Student: The starting design is an antibody Fv against a bacterial anti-sigma factor antagonist.

Target: MRIDTQKVGAVTVFEPHGPIIQDDAEVFGGRLDQTLRSSMGRLVLDVSGVPYLDSAGLEILADAAKSLQQTGQSLRLSGANETLRTVFDLTELAGMFDHYQDVNTAVRSFL

Starting design: VH: EVTLKESGPALVKPTQTLTLTCTFSGFTLTRPLAMVGWIRQPPGKALEWLANILLNDKIYYNPSLKNRLTISKDTSKNQVVLTMTNMDPVDTATYYCARADIHYFVVWGQGTMVTVSS VL: DIQMTQSPSSLSASVGDRVTITCLASEDVKWFLAWYQQKPGKAPKLLIYAAYYLFSGVPSRFSGSGSGTDYTLTISSLQPEDFATYYCQQIDSLPLTFGGGTKVEIK

How does it sit?

Tutor: Every structure here is modeled, and every binding outcome is predicted rather than measured. Numbering is sequential along each chain, not by an antibody scheme.

Heavy-chain I102 rests against target D54, S55, L58, V87 and T91, and heavy-chain L33 against target L58, E59 and L93. Heavy-chain D101 hydrogen-bonds to target S55, while heavy-chain R31 and K58 form salt bridges with target E59 and E92, respectively. Light-chain F32 lies along a target helix, and light-chain Y49, A50 and Y53 gather around target Y52, in a loop.

Student: Light-chain F55, in CDR-L2, grazes target Q22. Does F55L do anything to binding?

Tutor: Not really, it is predicted to be neutral, so the start remains the baseline. Leucine makes no lasting target contact, suggesting the ring adds little.

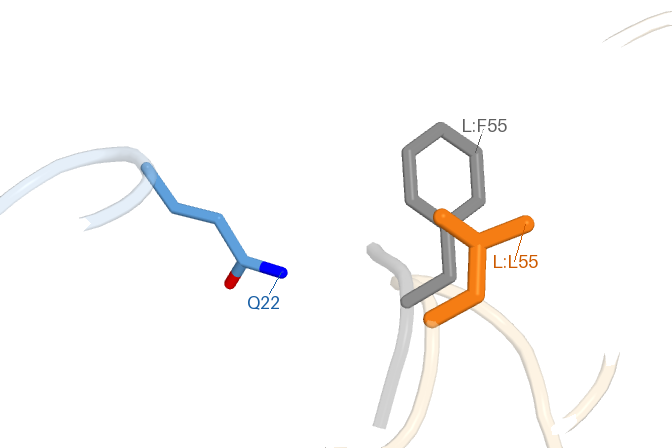
Light-chain F55L near target Q22, with the old side chain gray, the new one orange and target residues blue. In every panel, a dashed line is a polar contact in that particular model; the text follows the consensus of the predictions, so the two can differ.

Student: Light-chain F32, in CDR-L1, covers target T83, T86, V87 and L90. How does F32W compare with the baseline?

Tutor: Its predicted affinity falls short. No reliable pose emerges, but tryptophan may be too bulky against this helix.

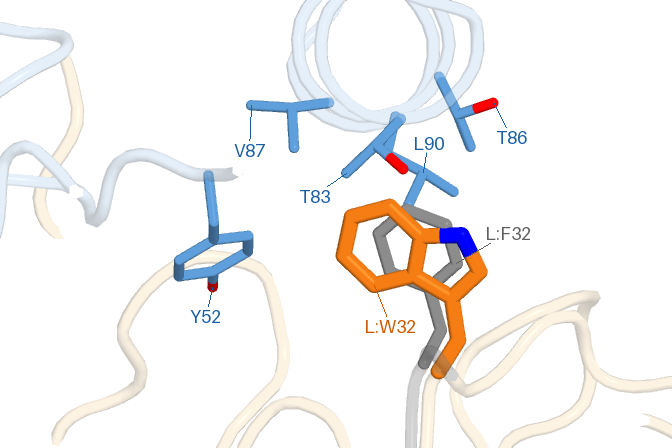
Light-chain F32W with target Y52, T83, T86, V87 and L90.

Student: Would light-chain F55Y, back at the glancing contact with target Q22, disrupt binding?

Tutor: No, predicted binding looks undisturbed. Tyrosine also only brushes Q22, so its hydroxyl apparently offers little.

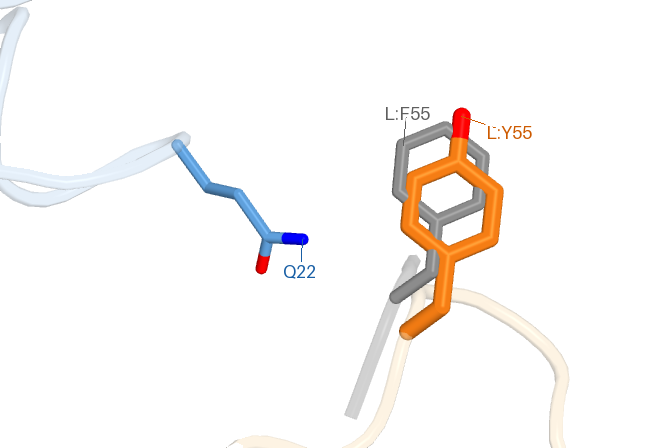
Light-chain F55Y near target Q22.

Student: Light-chain Y53, in CDR-L2, leans on target P19, I21 and Y52. Is the Y53K candidate predicted to bind more strongly?

Tutor: No, it is predicted to bind far more weakly. Its placement is uncertain, but a flexible, charged lysine probably cannot replace a broad ring against these largely nonpolar loop residues.

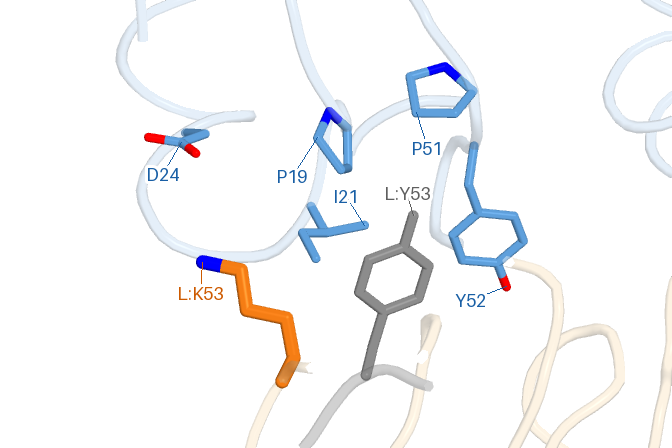
Light-chain Y53K with target P19, I21, D24, P51 and Y52.

Student: Heavy-chain H103 skims target L90, and the backbone of light-chain L54 hydrogen-bonds to target Q22. How would you categorize heavy-chain H103V/light-chain L54T?

Tutor: Affinity-neutral in the prediction. Valine still skims target L90, while threonine has no stable contact. Light-chain Y49 also loses its hydrogen bond to target Q22, and heavy-chain Y60 gains one to the target L90 backbone. The Q22 bonds may be dispensable, or their loss offset.

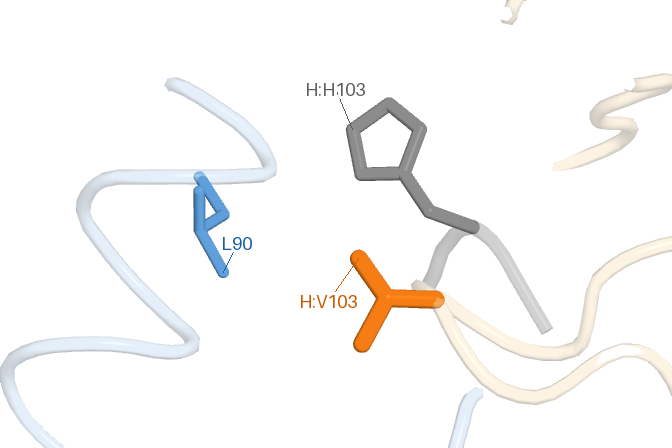
Heavy-chain H103V near target L90.

Student: Heavy-chain I102, in CDR-H3, meets target D54, S55, L58, V87 and T91, while light-chain S56 just reaches target Q22. What does heavy-chain I102N/light-chain S56H do to the complex?

Tutor: It is predicted to weaken it, leaving no dependable pose. Polar asparagine plausibly suits target L58 and V87 poorly, though this pair cannot separate the mutations.

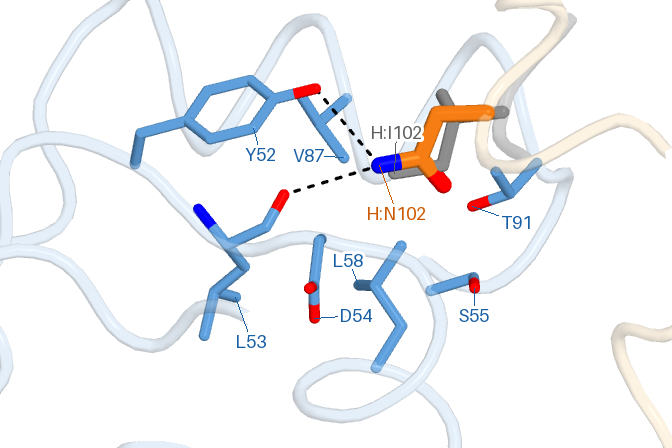
Heavy-chain I102N with target residues including D54, S55, L58, V87 and T91.

Student: Heavy-chain L33, in CDR-H1, nestles against target L58, E59 and L93. Does L33Y affect binding at all?

Tutor: Yes, it weakens predicted binding. The new contacts are unresolved, but the larger ring may not fit where leucine does.

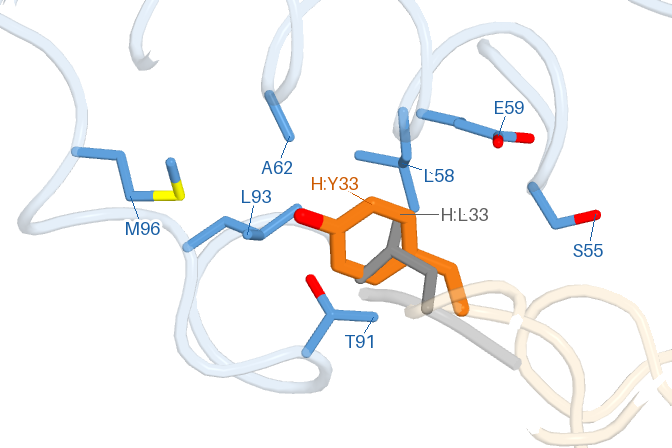
Heavy-chain L33Y with target residues including L58, E59 and L93.

Student: Heavy-chain L55, in CDR-H2, has no persistent target contact. How does L55G compare with the baseline?

Tutor: It outperforms it in predicted affinity and becomes the new baseline. Glycine makes no stable contact either. However, salt bridges appear from heavy-chain R31 to target D63 and from light-chain K30 to target E82, and the heavy-chain L33 backbone hydrogen-bonds to target E59. Heavy-chain I102 loses target T91. The benefit seems indirect, perhaps because glycine lets the loops settle differently.

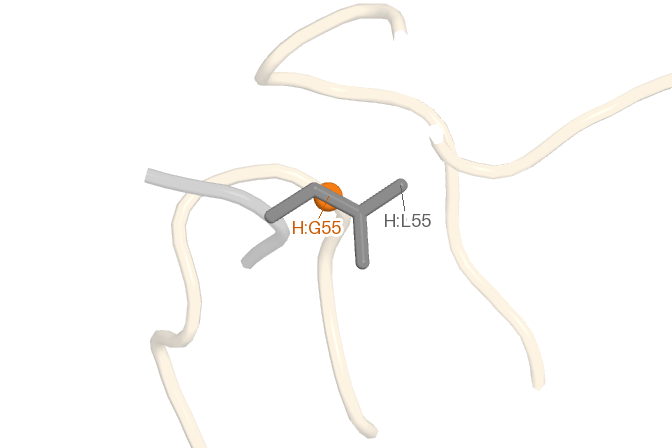
Heavy-chain L55G, with no target residue close enough to draw.

Student: Heavy-chain K58, in CDR-H2, lies against target E92 in a salt bridge. Would K58N disrupt binding?

Tutor: No, modeled binding looks undisturbed, and the baseline stays. Asparagine hydrogen-bonds to E92 instead, so a neutral polar partner may suffice.

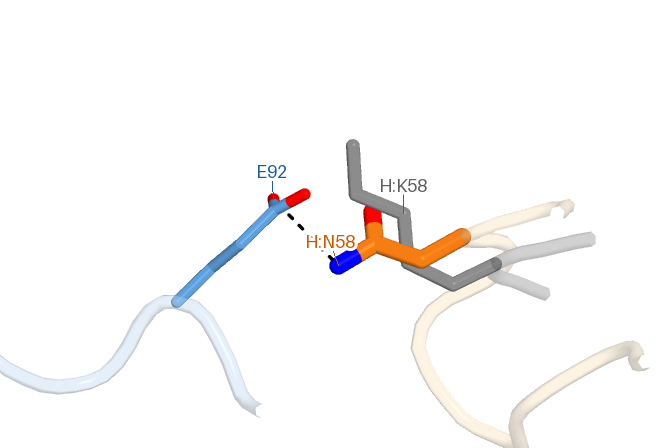
Heavy-chain K58N near target E92.

Student: Heavy-chain A34, in CDR-H1, hardly reaches target E59. Is A34K predicted to bind more strongly?

Tutor: No, the prediction is far weaker binding, with no trustworthy pose. Although lysine could in principle pair with glutamate, there may be room here only for a small side chain.

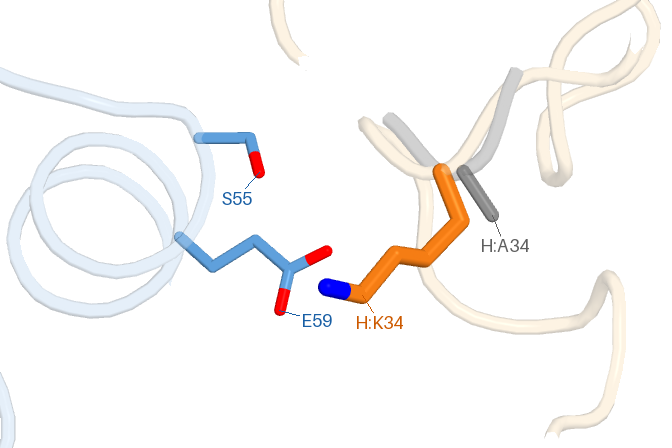
Heavy-chain A34K with target S55 and E59.

Student: Heavy-chain I102 now rests on target D54, S55 and L58. Which category does I102T fall into?

Tutor: Strongly affinity-reducing, by prediction. Its contacts cannot be assigned, but threonine is smaller and more polar. Together with the asparagine candidate, this suggests the position needs hydrophobic bulk.

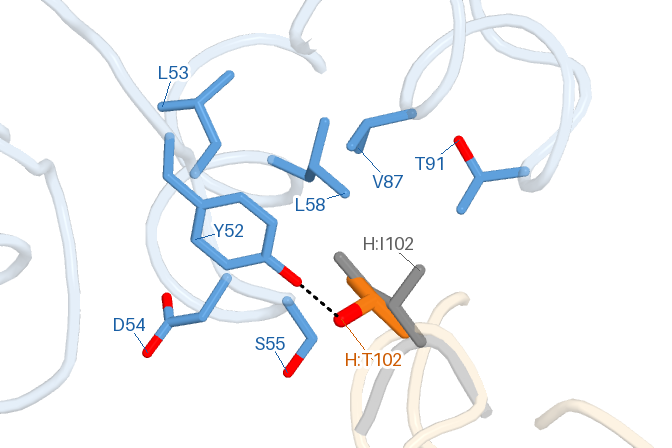
Heavy-chain I102T with target residues including D54, S55 and L58.

Student: Light-chain D92, in CDR-L3, lightly touches target T86 and L90. What does D92L do to the strength of the complex?

Tutor: It greatly strengthens the modeled complex and joins heavy-chain L55G in the baseline. Leucine touches the same residues just as lightly. Heavy-chain I102 regains target T91 and light-chain F32 regains target L90, while heavy-chain K58 loses its packing against target E92. Removing a charge beside a largely nonpolar helix face may help the neighbors seat themselves.

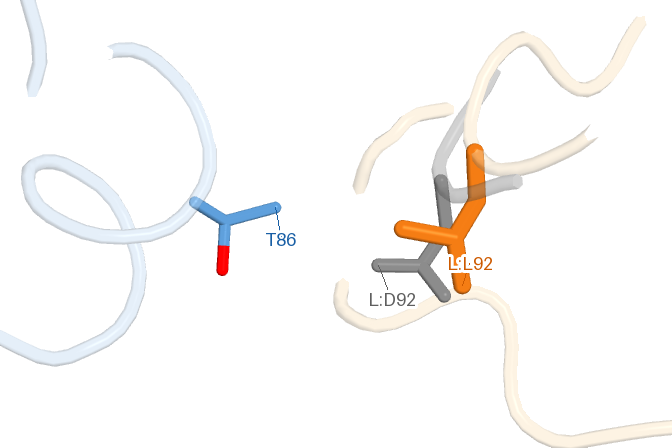
Light-chain D92L near target T86.

Student: Light-chain W31 and F55 graze target T83 and Q22, respectively. Does W31G/F55Q do anything to binding?

Tutor: Yes, it strengthens predicted binding, and both mutations enter the baseline. Glycine holds no lasting contact, and glutamine still only grazes Q22. The contacts do not explain the gain, and neither mutation can be credited alone.

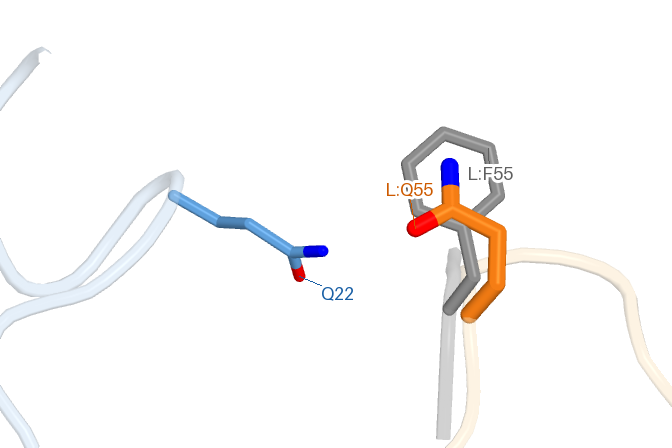
Light-chain F55Q near target Q22.

Student: Heavy-chain D101, in CDR-H3, hydrogen-bonds to the side chain and backbone of target S55, close to the like charge of target D54. Light-chain Y49, in the framework, rests against target Y52. How does heavy-chain D101I/light-chain Y49F compare with the baseline?

Tutor: It falls far short in predicted affinity. Isoleucine still touches target S55 but loses the hydrogen bonds, while phenylalanine contacts target I21 and Y52. Those lost bonds probably outweigh any relief from charge repulsion, though neither mutation is isolated.

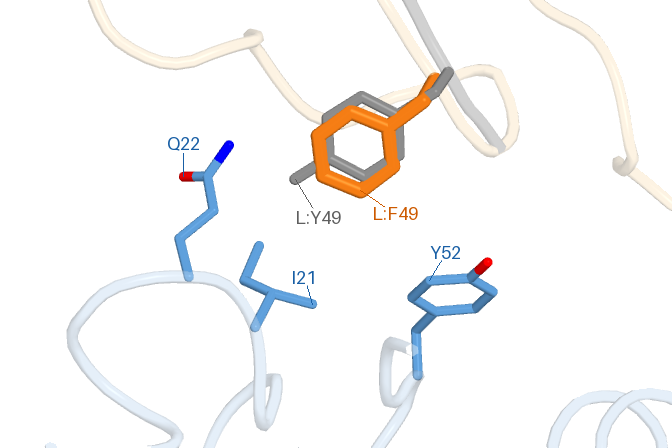
Light-chain Y49F with target I21, Q22 and Y52.

Student: In this baseline, heavy-chain L33 contacts target S55, L58 and E59, with a backbone hydrogen bond to E59. Would L33Y disrupt binding here?

Tutor: Yes, predicted binding is severely disrupted. Tyrosine gives up those contacts for target A62 and L93. As before, the ring seems too large for leucine's place.

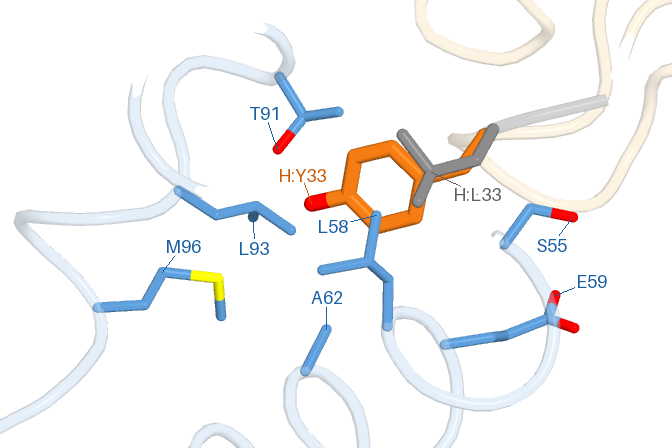
Heavy-chain L33Y with target residues including S55, L58, E59, A62 and L93.

Student: Which candidate ranks best overall?

Tutor: The one carrying heavy-chain L55G and light-chain W31G/F55Q/D92L. It is predicted to bind far better than the start, with a confidently modeled interface.

Its sequence: VH: EVTLKESGPALVKPTQTLTLTCTFSGFTLTRPLAMVGWIRQPPGKALEWLANILGNDKIYYNPSLKNRLTISKDTSKNQVVLTMTNMDPVDTATYYCARADIHYFVVWGQGTMVTVSS VL: DIQMTQSPSSLSASVGDRVTITCLASEDVKGFLAWYQQKPGKAPKLLIYAAYYLQSGVPSRFSGSGSGTDYTLTISSLQPEDFATYYCQQILSLPLTFGGGTKVEIK

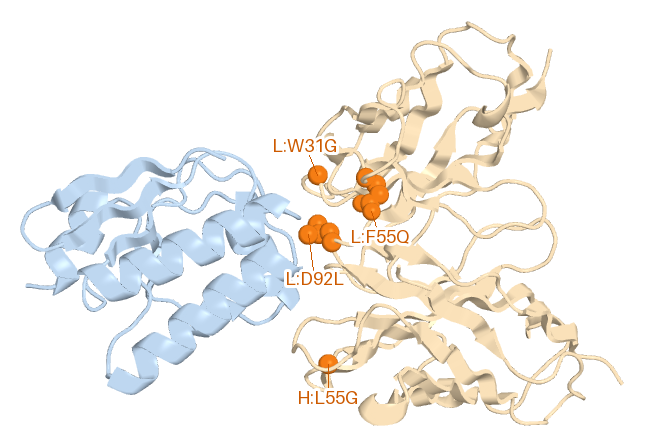
The final complex, with the target pale blue, the binder pale orange and side chains that differ from the start as orange spheres.

Student: What does this target want from a binder?

Tutor: The predictions favor aliphatic side chains at heavy-chain L33 and I102, against target S55 and L58. They favor aromatic rings at light-chain F32, along the target helix from T83 to L90, and light-chain Y53, against target P19 and Y52. Heavy-chain D101 probably matters for its hydrogen bonds to target S55. In the best model, heavy-chain R31 and K58 and light-chain K30 pair with target acids, although asparagine does about as well at heavy-chain 58.

Away from the main contacts, the predictions favor leucine over aspartate at light-chain 92, glycine at heavy-chain 55, and light-chain G31 and Q55 together. They argue against enlarging heavy-chain L33 or light-chain F32, making heavy-chain I102 polar, or placing lysine at heavy-chain 34 or light-chain 53.